The target is a GGDEF domain-containing protein from Priestia megaterium: MEKLQLELLRAKTNNTSFLLCFIDINSLKLVNDQYGHKEGDWLINTIVESISGYISKDDTLFRYGGDEFLLIAPEQTEEYVQELWQNINEQLEDKKKEFNKPYALSASYGFIICAPSDDTNLDTLIQKADAAMYNQKHTRVSSAFK

The starting antibody Fv, with its heavy chain (HC) and light chain (LC) each numbered sequentially: VH: EVQLEQSGAELMKPGASVKISCKATGYKFTYYDMEWIKQRPGHSLEWIGEITTRNGETYYNEKVKGKVTFTADASSNTAYMQLSSLTSEDSAVYYCARSVNGFDYWGQGTTLTVSS VL: DIELTQSPATLSVTPGDSVSLSCRASQSVGVSLHWYQQKSHESPRLLIKYVDMLESGIPSRFSGSGSGTDFTLSINSVETEDFGVYFCQQAYDYPLTFGGGTKLDIK

Backbone model:
């Protein structure tokens, strides 16, 4: 939370935009329940490592909740997010095959691009990014246990 | 520059089928869902459904179940909507729209007239 | 289905007036509420996303407010190019639904 507030202040001070992406690891509860918390921790770490491998050095990824993460990307565009998640999803599909996991490795995401003139209320910005993720999430077919 | 170009106006008889196209340019077609919207003269906008252009998965408004079929061809960057068993209630303007955070780009609309 | 009720159905104003258009949802939609403008013989255009985030290229005289079930689109100092129909749309749950629209008309 304090890191997000600092990035908001930095964007205002520099009169720059930033991208806020809300991320939820799919089916973590089911993986924990069926395969145990060690498998669940592996799932989290694997997805986090994949995200960290593709984001810019200026980007900040941090844990917001149990299976929820926030990505802050200064001055990044919609195309950045779309390309980022294309790359992550491809790597996660490869890792599922490599480690022969019985569950899918996937995350849901939603994002907004915050202009310097936009509302600086932190909770409202997170709520909008979460709403963007929720709208995408209910169009997906879960394959976590295949 | 994002653009959605729809096929031209259609005049059809009751009971026929029609296929409306929506060609996308200026962006990566498989990165965004495609929405379809109906507007009858003097009426509001009615959401028909959506297609996930990456994998072809569809979601239809229950009101149009069995009437409408969506497809997408990533090689030509084109989405399609087929309407079957046409009636006068199907006379409307049909829009395609790209979806990410709201429907940010719309096609020009395709007017369908079903005349007995 | 989530029903969106827009009021008034028609609003007659003189250029330079400021107006507010109402959209009420039958259940909470959180912040998943967008506004569109449709001018005569044109496709709809996205104005505002997520209640109050102005789409790129939309004049700053447009603004949005609200949350949950009650939402407002405001136009400060209406210009002649603003006449047309305004629709709200919820993106919270399937099926996605639009309001009935508010026609902004010249007095």
């Amino acid at each position: 939370m304090e890191k997000l507030q600092l990035e908001l202040l930095r964007a205002k001070t520099n009169n720059t935009s930033f991208l806020l992406c809300f991320i939820d690891i799919n089916s973590l509860k089911l993986v924990n329940d069926q395969y145990g918390h060690k498998e669940g921790d592996w799932l989290i770490n694997t997805i986090v490592e994949s995200i960290s491998g593709y984001i810019s050095k200026d980007d900040t990824l941090f844990r917001y909740g149990g299976d929820e993460f926030l990505l802050i990307a200064p001055e990044q565009t919609e195309e950045y997010v779309q390309e980022l998640w294309q790359n992550i999803n491809e790597q996660l599909e490869d890792k599922k095959k490599e480690f022969n996991k019985p569950y899918a490795l996937s995350a849901s995401y939603g994002f907004i691009i915050c202009a310097p003139s936009d509302d600086t209320n932190l909770d409202t910005l997170i709520q909008k990014a979460d709403a963007a993720m929720y709208n995408q999430k209910h169009t997906r077919v879960s394959s976590a246990f295949k | 520059e994002v653009q959605l170009e729809q096929s031209g106006a259609e005049l059809m008889k009751p009971g026929a089928s029609v296929k409306i196209s929506c060609k996308a340019t200026g962006y990566k077609f498989t990165y965004y869902d495609m929405e379809w919207i109906k507007q009858r003269p003097g009426h509001s906008l009615e959401w028909i459904g959506e297609i996930t252009t990456r994998n072809g998965e569809t979601y239809y408004n229950e009101k149009v179940k069995g009437k409408v079929t969506f497809t997408a061809d990533a090689s030509s960057n084109t989405a399609y909507m087929q309407l079957s068993s046409l009636t006068s209630e199907d006379s409307a303007v049909y829009y395609c729209a790209r979806s990410v955070n709201g429907f940010d780009y719309w096609g020009q609309g395709t007017t369908l007239t079903v005349s007995s | 289905d989530i029903e969106l009720t827009q009021s008034p159905a028609t609003l007659s104003v003189t250029p330079g007036d400021s107006v507010s258009l109402s959209c009420r949802a039958s259940q909470s939609v959180g912040v998943s509420l967008h506004w569109y403008q449709q001018k005569s013989h044109e496709s709809p255009r996205l104005l505002i996303k997520y209640v109050d985030m102005l789409e790129s290229g939309i004049p700053s005289r447009f603004s949005g407010s609200g949350s949950g079930t009650d939402f407002t689109l405001s136009i400060n100092s209406v210009e002649t190019e603003d006449f047309g129909v305004y629709f709200c749309q919820q993106a919270y749950d399937y099926p996605l639904t639009f309001g009935g629209g508010t026609k902004l008309d010249i007095k």

All structures and shifts in binding came from computation, not experiment.

## Mutant 1

HC R98N replaced an arginine salt-bridged to target E78. LC S32K altered a serine grazing target A131 and N135, and LC Y94H a ring against target H138 and T139. Predicted binding weakened greatly. No reliable pose emerged, so a lost bridge or a crowded lysine could only be suspected.

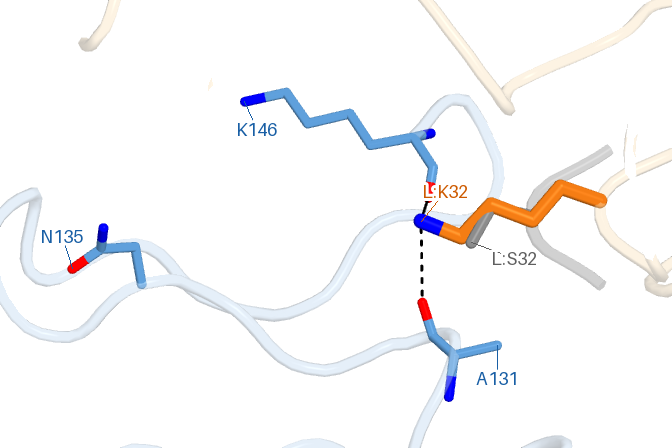
LC S32K near target A131, N135 and K146, with the old side chain gray, the new orange and target residues blue. In every panel, a dashed line is a polar contact in that particular model; the discussion ignores those that don't recur across predictions.

## Mutant 2

HC N101S changed a residue hydrogen-bonded to the target's F111 backbone, while LC Y94F removed a hydroxyl beside target H138 and T139. Predicted binding held level, and the starting design stayed. The Fv docked differently, with HC S101 bonding to target K101 and the F99 backbone, and LC F94 meeting target K38, so the tie said little about the original site.

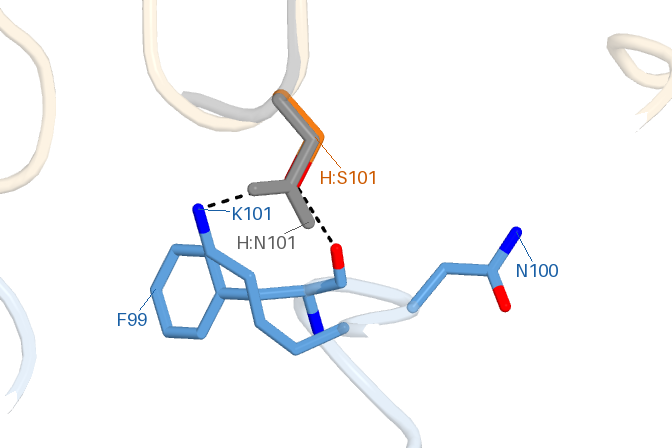
HC N101S near target F99, N100 and K101, with the old binder overlaid on the new pose.

## Mutant 3

LC Y50Q replaced a ring lying against target I112, K128, A131 and A132, and HC R54N an arginine brushing target Q86. The pair was predicted to weaken binding sharply. The Fv could not be placed with confidence, perhaps because glutamine lacked the ring's broad surface.

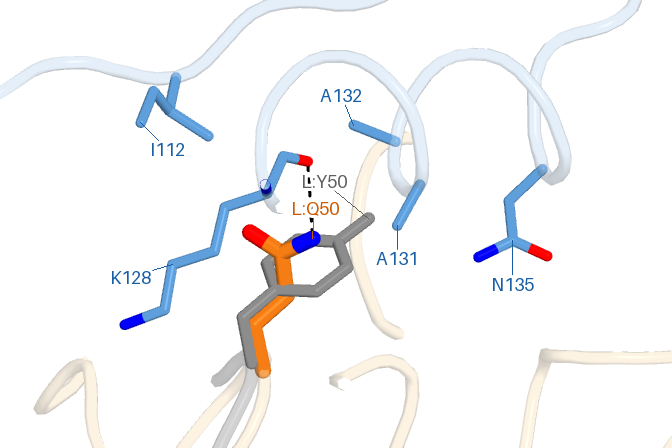
LC Y50Q near target I112, K128, A131 and A132.

## Mutant 4

HC T52I and Y59F changed two CDR-H2 residues without lasting target contacts. They were predicted to strengthen binding and entered the working design. HC F59 now rested on target T139, and HC I52 grazed target R140. Added nonpolar contact may have helped, though neither change was tested alone.

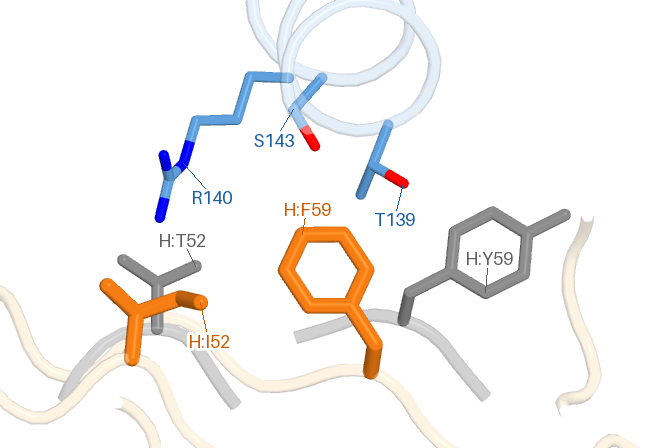
HC Y59F and T52I near target T139, R140 and S143.

## Mutant 5

HC V100L lengthened a side chain touching target F111, while HC D33N and E57D altered acids skimming target R140 and S143, respectively. Modelled binding strengthened, and all three were carried forward. HC L100 reached target Q136 as well as F111, HC N33 brushed target T139, and HC D57 had no regular partner. Leucine's reach may have helped offset the loss of the HC R98 salt bridge and of contacts from HC F59 and LC Y94 to target T139.

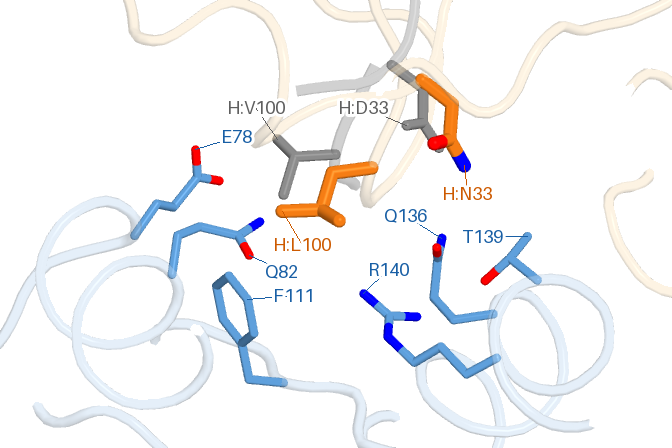
HC V100L and D33N near target F111, Q136, T139 and R140.

## Mutant 6

HC Y31I replaced a tyrosine that lay against target Q82 and E83 and hydrogen-bonded to Q82 and Q86. LC S32R enlarged the serine near target A131 and N135. Binding was predicted to weaken greatly. HC I31 kept only target Q82, while LC R32 met target A131 and Y134. The missing ring or the added bulk probably outweighed a restored HC R98 bridge.

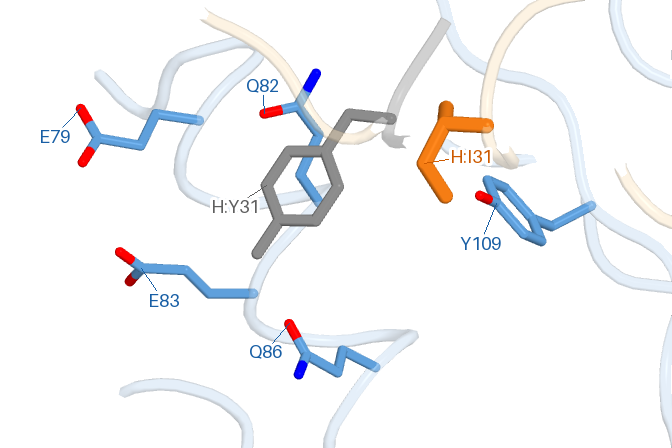
HC Y31I near target Q82, E83 and Q86.

## Mutant 7

LC A91S added a hydroxyl where alanine just reached target N135, and LC Y94L removed a tyrosine that touched and hydrogen-bonded to target H138. Predicted binding strengthened, making this the working design. LC S91 and S32 both bonded to target N135, whose amide suits small hydroxyl partners. LC L94 made no lasting contact, but HC L100 gained target E78 and Q82, suggesting a closer overall fit.

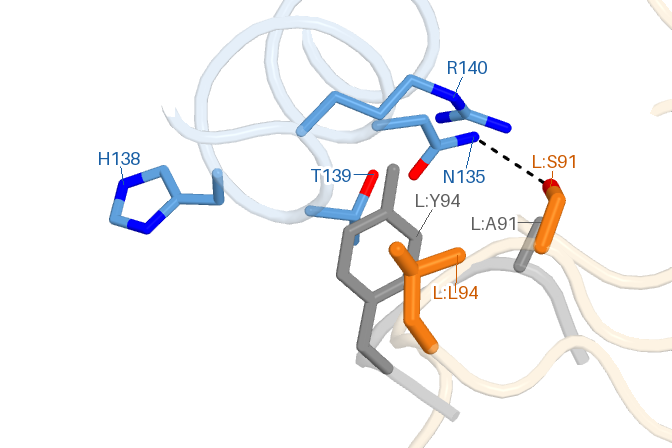
LC Y94L and A91S near target N135, H138 and T139.

## Mutant 8

LC Y50V shrank the residue covering target I112, K128 and A132, and LC S91D put an acid in place of a serine bonded to target N135. A large weakening of binding was predicted. LC V50 touched only target K128. LC D91 still bonded to target N135, but LC S32 no longer did. Both lost coverage and a disturbed polar network may have contributed.

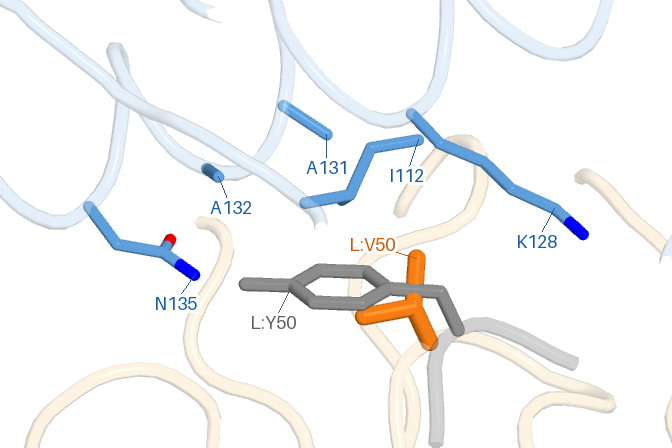
LC Y50V near target I112, K128 and A132.

## Mutant 9

HC Y31H replaced the tyrosine spanning target E79, Q82 and E83, and HC Y32R the one hydrogen-bonded to target E78 and E79. HC E50W changed an unengaged residue. Together they were predicted to weaken binding severely. In a shifted pose, HC H31 retained only target Q82, HC R32 formed a salt bridge with target E78, and HC W50 met target H138. These contacts apparently could not replace two tyrosines.

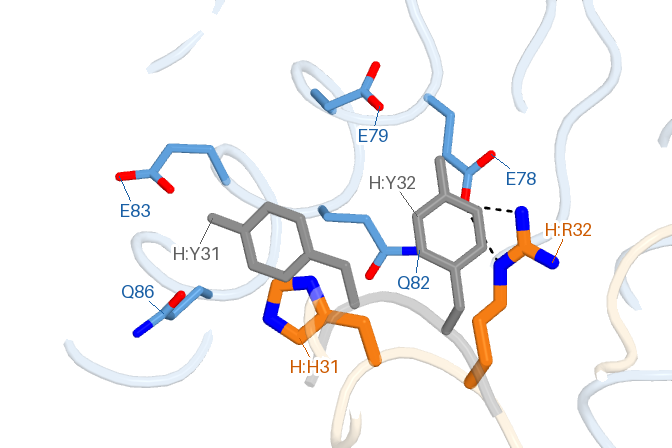
HC Y31H and Y32R near target E78, E79, Q82 and E83.

## Mutant 10

HC Y31D exchanged the ring on target E79, Q82 and E83 for an acid, alongside HC N55S and F59Y at positions lacking stable contacts. Computed binding weakened. The pose moved, with HC D31 holding only target Q82, HC Y59 touching target H138 and HC S55 remaining free. Aspartate was probably too short, and poorly suited to the nearby glutamates.

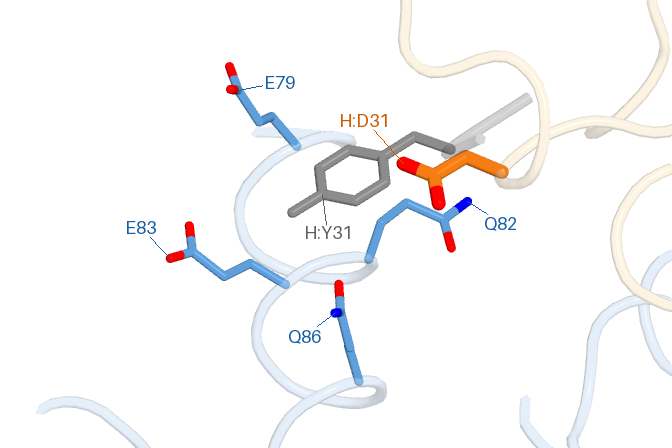
HC Y31D near target E79, Q82 and E83.

## Mutant 11

LC Y50F took the hydroxyl off the ring over target I112, K128 and A132, and HC R54S shortened an arginine grazing target Q82 and Q86. Predicted binding was essentially unchanged, and neither was kept. HC S54 lost touch, while LC F50 preserved the ring's contacts and added target A131. The ring thus seemed to matter more than its hydroxyl.

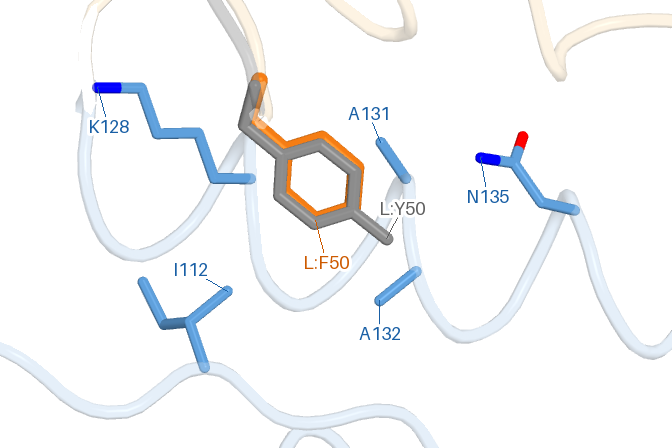
LC Y50F near target I112, K128, A131 and A132.

## Mutant 12

HC Y31D again replaced the tyrosine on target E79, Q82 and E83, with HC F59Y at an unengaged position and HC R54K at one skimming target Q82 and Q86. The trio was predicted to weaken binding. HC D31 kept only target Q82, HC K54 found no partner, and HC Y32 lost its bond to target E79. New contacts from HC Y59 to target R140 and S143 apparently did not compensate.

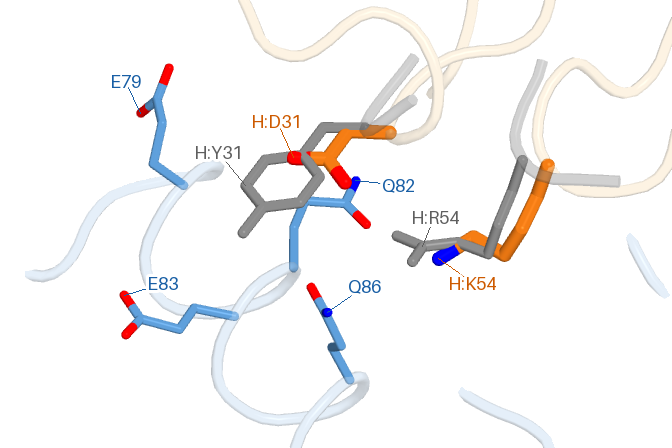
HC Y31D and R54K near target E79, Q82, E83 and Q86.

## Mutant 13

HC Y31S removed the ring along target E79, Q82 and E83, HC N101V replaced the asparagine bonded to the target's F111 backbone, and HC E50Y altered a free glutamate. Modelled binding weakened sharply. The pose shifted, HC S31 touched only target Q82, and HC V101, whose side chain cannot hydrogen-bond, disengaged. Those losses likely outweighed new contacts from HC Y50 to target T139 and R140, and an HC E35 bridge to that arginine.

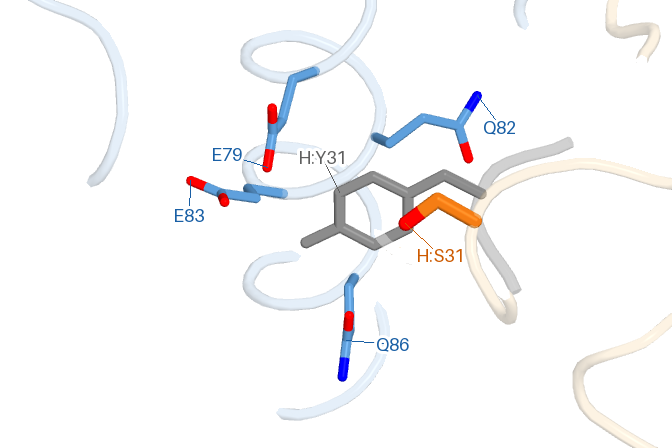
HC Y31S near target E79, Q82 and E83.

## Mutant 14

HC Y32L replaced the tyrosine bonded to target E78 and E79, and LC S91K the serine bonded to target N135. The mutant was predicted to bind far more weakly. HC L32 leaned on target Q82 and LC K91 on target N135, without hydrogen bonds. Salt bridges gained by HC K28 and R98 seemed a poor substitute for the hydroxyls.

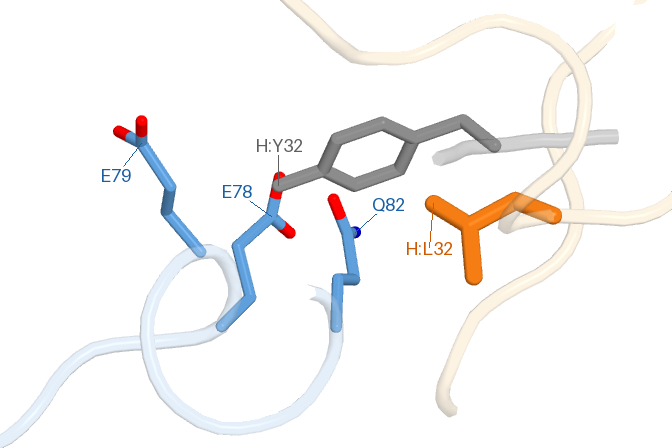
HC Y32L near target E78, E79 and Q82.

## Mutant 15

LC Y92V replaced a ring against target Y134, and HC F59V one without a regular partner. Predicted binding hardly moved, so the working design stood. HC V59 brushed target T139 and S143, and LC V92 still met target Y134, suggesting that a smaller nonpolar group sufficed.

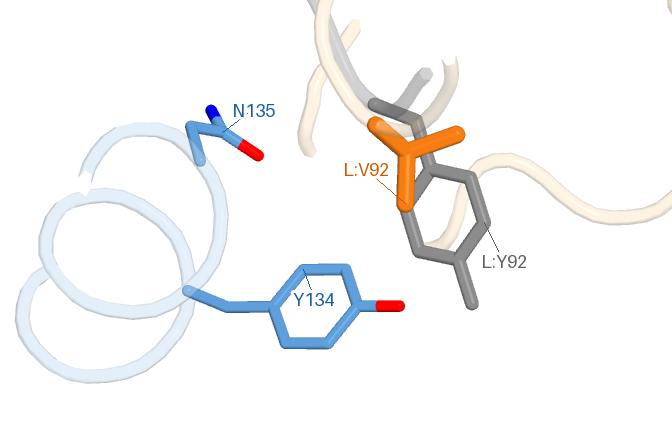
LC Y92V near target Y134 and N135.

## What the predictions favored

Mutant 7 was the best overall, predicted to bind far more strongly than the start. It carried HC D33N, T52I, E57D, Y59F and V100L with LC A91S and Y94L.

Its sequence: VH: EVQLEQSGAELMKPGASVKISCKATGYKFTYYNMEWIKQRPGHSLEWIGEIITRNGDTFYNEKVKGKVTFTADASSNTAYMQLSSLTSEDSAVYYCARSLNGFDYWGQGTTLTVSS VL: DIELTQSPATLSVTPGDSVSLSCRASQSVGVSLHWYQQKSHESPRLLIKYVDMLESGIPSRFSGSGSGTDFTLSINSVETEDFGVYFCQQSYDLPLTFGGGTKLDIK

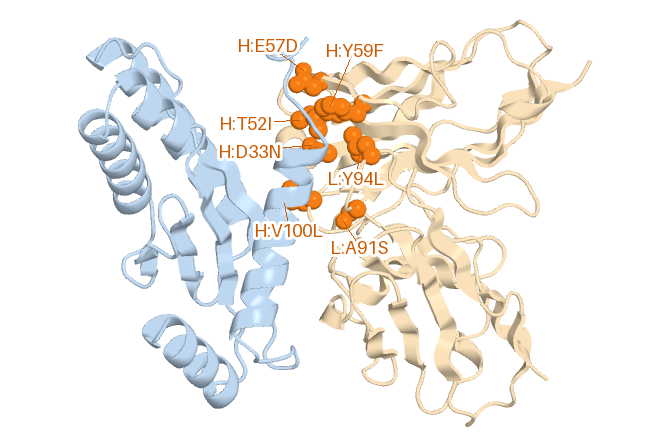
The final complex, with the target pale blue, the binder pale orange and changed side chains as orange spheres.

The predictions favored tyrosines at HC 31 and 32, offering rings and hydrogen bonds to the target's acidic helix from E78 to E83. Around target F111, they favored leucine at HC 100 and a backbone-bonding asparagine at HC 101. An aromatic ring suited LC 50, covering target I112 and K128 beside LC M53 and the LC D52 salt bridge, while serines at LC 32 and 91 suited target N135. HC 54, HC 59 and LC 92 appeared more tolerant.

Because changes came in groups, these preferences remained inferences. The predictions argued against replacing either HC tyrosine, removing the LC 50 ring, or putting charged side chains at LC 32 or 91.